# Ranking minibinder variants against a polyketide cyclase/dehydrase

The target was a polyketide cyclase/dehydrase from Actinomycetes.

Target sequence: MIGTTLAAMRSRHLSVVIAASPESVYDYAADPDNLRHWAAGLASSEVTRRGDALLVESPMGTVIVRFVPHNDLGVFDHDVTLPTGETVHNPVRVLPHPDGAEVVFTVRQRDMSDEEFERDCATVTADLNRLRQILVDSAE

Starting binder: NPSPEDFGWIARITAYFLKSQIRQLRELEAKLENGEDGDQEEIAKRFEELKESFKYHAAYYYKRYPDITDEDLQDKYADQ

Backbone model:
Amino acid sequence: MIGTTLAAMRSRHLSVVIAASPESVYDYAADPDNLRHWAAGLASSEVTRRGDALLVESPMGTVIVRFVPHNDLGVFDHDVTLPTGETVHNPVRVLPHPDGAEVVFTVRQRDMSDEEFERDCATVTADLNRLRQILVDSAE
Amino acid sequence: NPSPEDFGWIARITAYFLKSQIRQLRELEAKLENGEDGDQEEIAKRFEELKESFKYHAAYYYKRYPDITDEDLQDKYADQ
């Protein structure tokens, strides 16, 4: 049997349930100015806001993060454009949930090993937990 | 292996950048080996320039995140 390889790109949908309204979760999380507070490592980077985009300066050059327009659908997908010109799409949703809201972040195994994919997923999970903690703390 | 908090968003993006450079290096190398596409002298120049860029950034990445073992970034272009 051929084991799982690079034959097909898979996705993993990571989620966190937050005891806050979907609207309040969206208003905080979809604001590009707040990304630095819950995305680990970004706070120490030079970041400039240009409309719906963040310009992140790094040793590799400028990284551009562009969010979809603000909306009432709970969508705050964003594209990360690397200095090579390639773009990584991050689908992110805020959904209603019986216990508040649920944020779903999709990670794709794009040309990476299973070990690297698990590391990416663990990083995103940690960021989602930080987002949850911020919103829970502010609701108190 | 560092914790997810230590790896962080910027480290993830740096790794994606390095892998993107590897993909571009592989593409350019294939064009040189096949001899069929475009200006071979320009392709060779871009290949050498990108290889030097990759070596520089890969060295920075491993210096900054020394506890990460990343087999996918240990491609043949990663030597110092």

All structures and outcomes here were predicted by computer, and none was checked experimentally.

## Candidate 1: Pro4Lys and Tyr16Asn

In the starting binder, Pro4 had no steady target contact, while Tyr16 lay against the target's Leu82, Val88 and Met112 and hydrogen-bonded to its Asp120. Scored against the target, this variant showed a large loss in predicted affinity. It had no reliable pose. Losing the aromatic ring was the likelier cause, though neither mutation was tested alone.

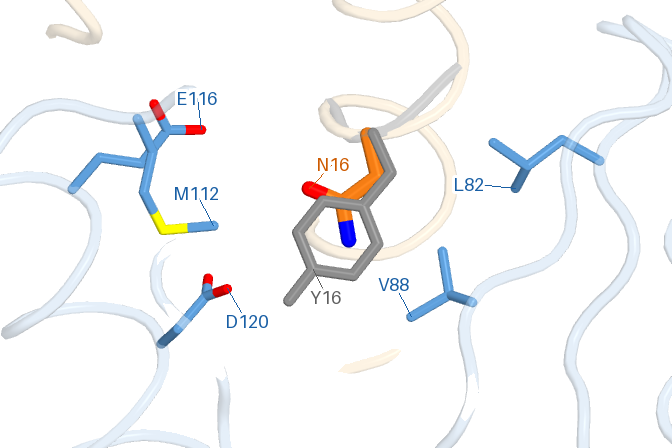
Tyr16Asn laid onto the earlier pose near target Leu82, Val88, Met112 and Asp120, with the old side chain gray, the new one orange and target residues blue. Here and below, any dashes link polar atoms that lie close in one sampled model; the discussion ignores those that don't recur across predictions.

## Candidate 2: Lys19Arg

Lys19, on the binder's first helix, made a salt bridge with target Glu116 and a hydrogen bond to the backbone of target Asp111. Once Lys19Arg was introduced, the predicted interaction strengthened. Arginine kept both links and also packed against target Asp111 and Met112, which probably outweighed a salt bridge lost between binder Asp70 and target Arg119. The mutation was carried forward.

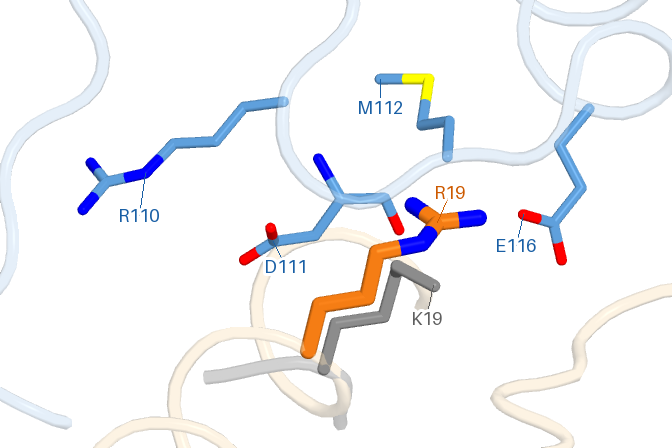
Lys19Arg beside target Asp111, Met112 and Glu116.

## Candidate 3: Glu5Asp and Arg19Thr

Binder Glu5 only grazed target Ala40 and Arg130, whereas Arg19 held the salt bridge to target Glu116. Upon these mutations, the complex was predicted to form far less readily. Threonine packed only against target Asp111, and Asp5 stayed peripheral, so I would suspect the lost charge and reach at position 19.

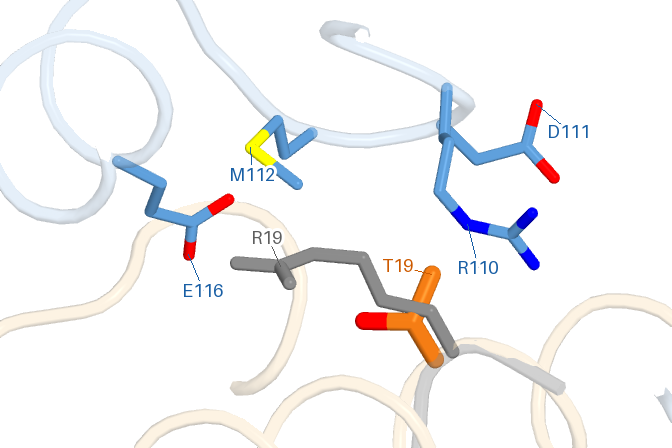
Arg19Thr beside target Asp111, Met112 and Glu116.

## Candidate 4: Ile13Val and Arg19Met

Binder Ile13 rested on the target's strand residues Val63 and Val80, and Arg19 paired with target Glu116. This variant was predicted to bind much less tightly than the best design so far. The shorter valine no longer reached Val80, and methionine met target Met112 but could not form a salt bridge. Either loss may have mattered.

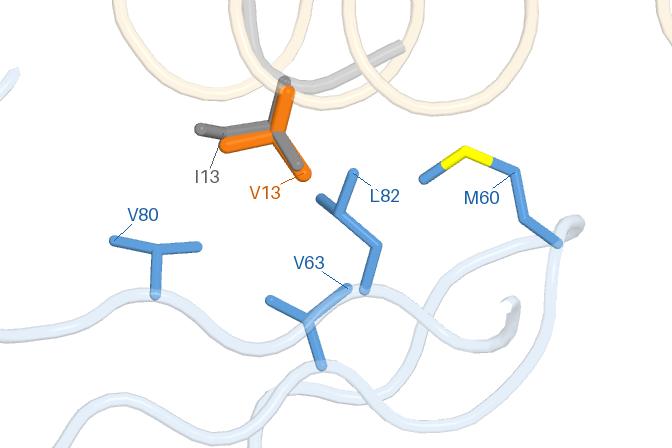
Ile13Val near target Met60, Val63, Val80 and Leu82.

## Candidate 5: Ser20Glu and Arg23Trp

Binder Ser20 hydrogen-bonded to target Thr84 and Glu86, and Arg23, a helical turn later, formed salt bridges with target Glu86 and Asp111. Placed in the best design so far, the pair seemed strongly unfavorable to predicted binding. No dependable pose emerged. Adding a negative charge beside Glu86 while removing a positive one plausibly turned attraction into repulsion.

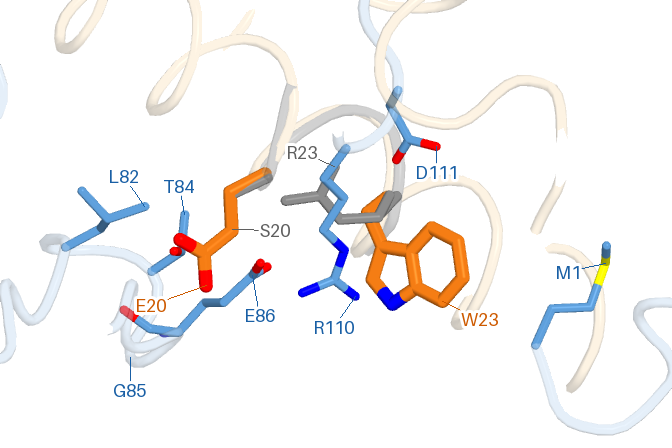
Ser20Glu and Arg23Trp laid onto the earlier pose near target Thr84, Glu86, Arg110 and Asp111.

## Candidate 6: Arg23His

Besides pairing with target Glu86 and Asp111, binder Arg23 sat close to the like-charged target Arg110. The histidine variant showed a loss in computed affinity. Shorter and mostly neutral, histidine touched Asp111 but made neither salt bridge. Those bridges apparently counted for more than relief from Arg110 or the new polar contacts made by binder Asp70 and Asp72.

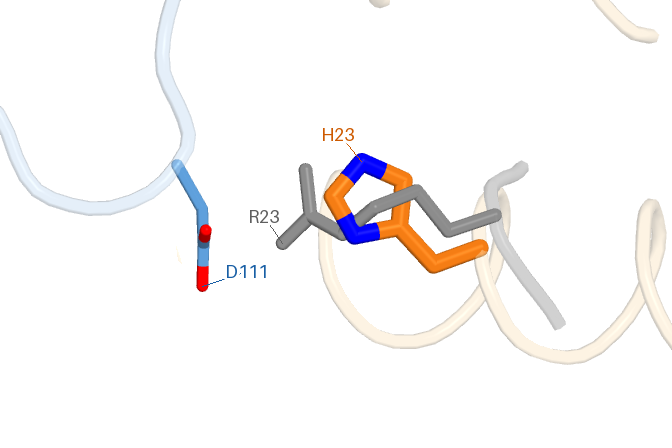
Arg23His beside target Asp111, with the old binder laid onto the new pose.

## Candidate 7: Trp9Tyr and Asp67Glu

Binder Trp9 nestled among target Ala39, Leu42, Val65 and Val80, and Asp67, in the binder's loop, made a backbone hydrogen bond to target Arg119. Once both mutations were introduced, the modelled interaction weakened. Tyrosine preserved a backbone hydrogen bond with target Ala40 but packed only against Ala39, suggesting that the smaller ring covered this hydrophobic patch poorly. Glu67 had no steady contact and may have contributed.

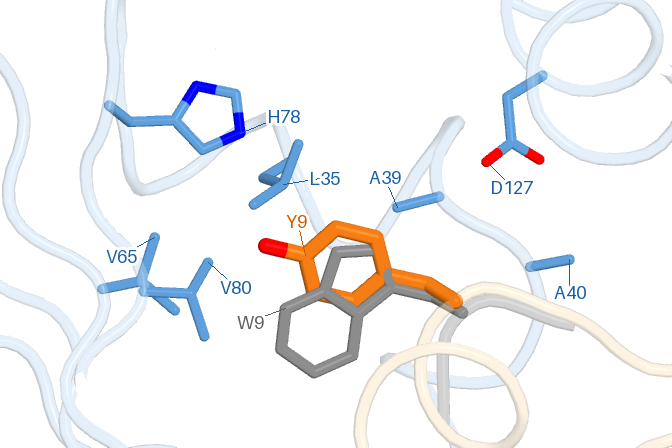
Trp9Tyr near target Ala39, Ala40, Val65 and Val80.

## Candidate 8: Ile13Glu and Asp67Glu

Binder Ile13 faced target Val63 and Val80, while Asp67 had its backbone link to target Arg119. Upon this double mutation, the complex was expected to form much less readily. The binder could not be placed with confidence. Pushing a carboxylate against valines was the likely problem, since Asp67Glu had also appeared in the previous candidate with a milder result.

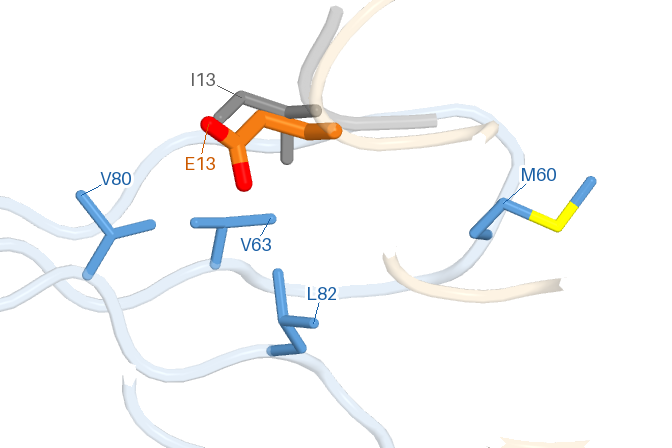
Ile13Glu near target Met60, Val63, Val80 and Leu82.

## Candidate 9: Phe7Asp and Asp75Thr

Phe7, early in the binder's first helix, leaned on target Arg119, while binder loop residue Asp75 had no lasting contact. This variant was predicted to bind more tightly than the best design so far. The new residues explained little, as Asp7 only brushed target Ala40 and Gly41 and Thr75 made no steady contact. The benefit may have been indirect, because Arg119 gained packing from binder Pro4 and a salt bridge from binder Asp70. Both mutations were kept.

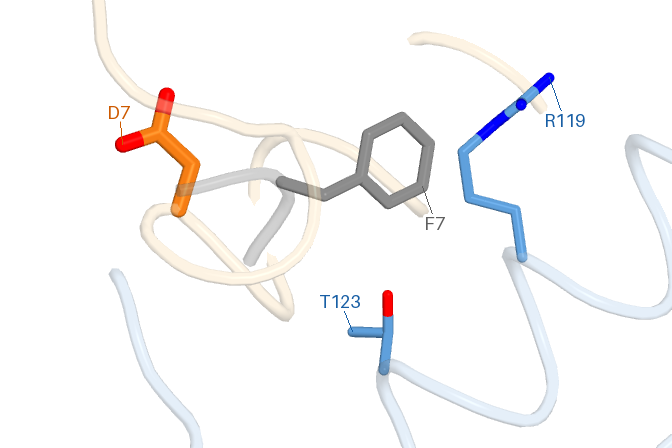
Phe7Asp with target Arg119 and Thr123.

## Candidate 10: Pro4His and Ser20Asn

Binder Pro4 now touched target Arg119, and Ser20 still hydrogen-bonded to target Thr84 and Glu86. Together, the mutations appeared highly unfavorable to modelled binding. His4 kept its contact, but Asn20 lost the hydrogen bonds, and binder Tyr16 no longer packed against target Leu82 and Asp120. Position 20 may have had little room for anything larger than serine.

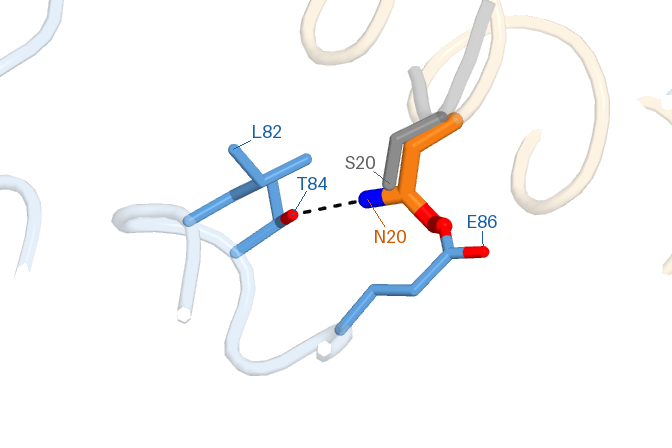
Ser20Asn beside target Leu82, Thr84 and Glu86.

## Candidate 11: Arg19Trp and Gln21Phe

Binder Arg19 lay along target Asp111 and Met112 and paired with target Glu116, while Gln21 hardly reached target Thr84. The variant showed a large drop in predicted affinity. Tryptophan packed broadly but lacked the salt bridge, and Phe21 remained marginal. Binder Ser20, Arg23 and Gln24 also lost contacts, so the added bulk may have disturbed the helix's fit.

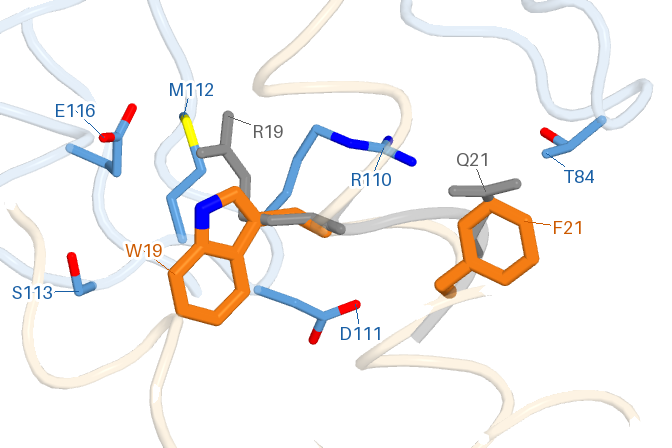
Arg19Trp and Gln21Phe with target Thr84, Asp111, Met112, Ser113 and Glu116.

## Candidate 12: Ile13Trp

At this stage, binder Ile13 packed against target Val63 alone. With tryptophan introduced, the predicted interaction persisted at about the same strength. The ring also reached target Leu42, Val56, Val65 and Val80, and binder Trp9 gained contacts, but binder Ile10 and Arg12 lost some packing. The gains and losses perhaps cancelled, and Ile13 stayed.

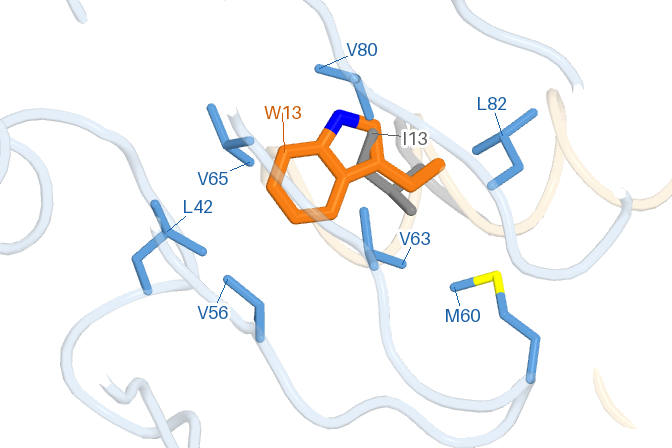
Ile13Trp among target Leu42, Val56, Val63, Val65 and Val80.

## Candidate 13: Asp6Met and Phe17Trp

Binder Asp6 skimmed target Ala40, and Phe17 sat against the target's loop residues Met60, Pro83 and Thr84. Upon these mutations, the modelled complex formed far less readily. Met6 remained at the fringe, and Trp17 lost Thr84. The larger ring may have fitted badly, but so small a contact change did not fully explain the drop.

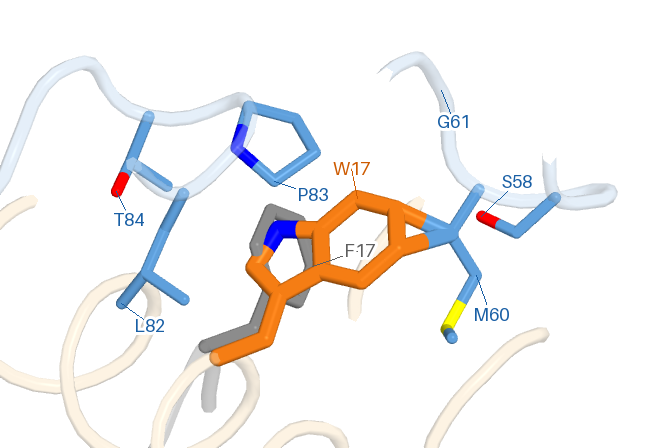
Phe17Trp near target Met60, Pro83 and Thr84.

## Candidate 14: Asp70His and Asp72Ser

Both aspartates lay in the binder's loop, near the like-charged target Glu116. Asp70 also paired with target Arg119, and Asp72 hydrogen-bonded to the backbone of target Met112 and Ser113. This variant was predicted to bind more tightly than the best design so far.

His70 scarcely touched Glu116, but Ser72 hydrogen-bonded to it through both backbone and side chain. New hydrogen bonds also joined binder Asp6, Thr69 and Glu71 to target Gly41, Arg119 and Ser113, respectively. Trading repulsion for hydrogen bonding probably outweighed the lost salt bridge. The mutations were carried forward together.

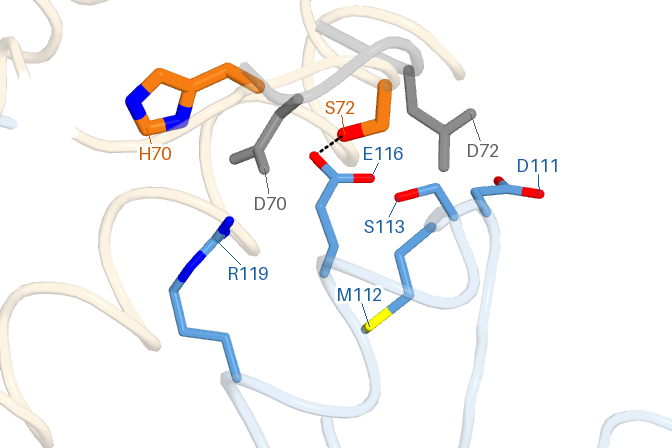
Asp70His and Asp72Ser near target Met112, Ser113, Glu116 and Arg119.

## Candidate 15: Arg19Leu

Binder Arg19 now rested on target Met112 and retained its salt bridge with target Glu116. Placed in the best design so far, leucine seemed unfavorable to predicted binding. It packed against target Asp111 and Met112 but offered Glu116 no charge, and binder Glu71 lost its hydrogen bond to target Ser113. This single mutation gave the cleanest sign that packing alone could not replace arginine.

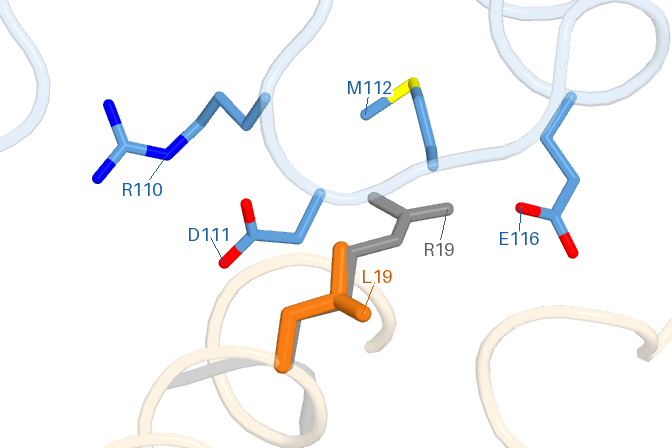
Arg19Leu beside target Asp111, Met112 and Glu116.

## Candidate 16: Arg19Asn and Ser72Leu

Binder Arg19 and Ser72 both engaged target Glu116, through a salt bridge and hydrogen bonds respectively. This variant showed a large loss in computed affinity. Asn19 managed only a hydrogen bond to Glu116, Leu72 hardly touched it, and binder Asp6 and Thr69 lost their backbone hydrogen bonds. Weakening both partners of that glutamate was the probable cause.

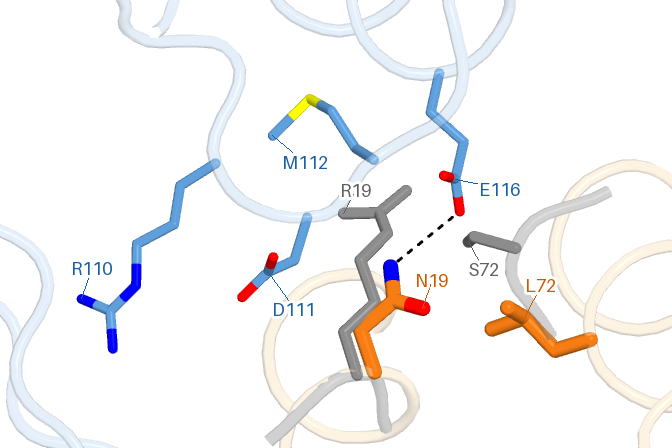
Arg19Asn and Ser72Leu near target Asp111, Met112 and Glu116.

## Candidate 17: Gln21Ala

Binder Gln21 made only glancing contact with target Thr84. Upon Gln21Ala, the complex was predicted to form about as readily as before. Alanine was just as peripheral, and although contacts shifted around binder Asp6, Trp9 and Ile13, the glutamine apparently contributed little. The mutation was not kept.

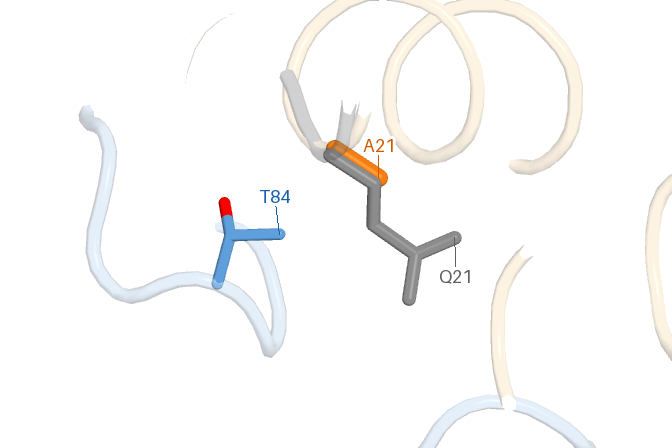
Gln21Ala near target Thr84.

## The best design overall

The best design was candidate 14, which carried Phe7Asp, Lys19Arg, Asp70His, Asp72Ser and Asp75Thr. It ranked far above the start in predicted binding, with a confidently modelled interface.

Final binder: NPSPEDDGWIARITAYFLRSQIRQLRELEAKLENGEDGDQEEIAKRFEELKESFKYHAAYYYKRYPDITHESLQTKYADQ

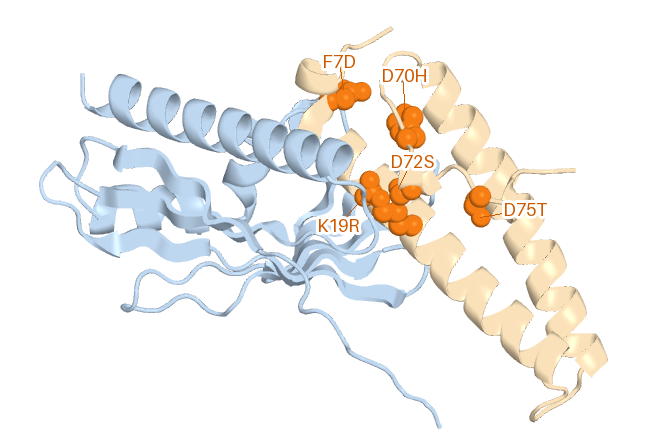
The whole final complex, with the target pale blue, the binder pale orange and side chains that differ from the start as orange spheres.

## What this target wanted from a binder

The predictions favored a first helix with a hydrophobic face built from Trp9, Ile13, Tyr16 and Phe17, covering the target around Leu42, Met60, Val63, Val65, Val80 and Leu82. Binder position 13 accepted tryptophan without benefit. Candidates that shrank residues 9, 13 or 16, charged residue 13 or enlarged residue 17 ranked lower, although each carried a second mutation.

Beside that face, the predictions favored partners for the target's acidic residues: binder Arg12 for Asp120, Arg19 for Glu116, Arg23 for Glu86 and Asp111, and a small hydroxyl at Ser20 for Glu86. Single mutations supported arginine at positions 19 and 23, while position 21 mattered little. In the binder's loop, the favored pair was His70 and Ser72. The things to avoid were acidic side chains near target Glu86 or Glu116, and giving up an arginine's salt bridge for hydrophobic bulk.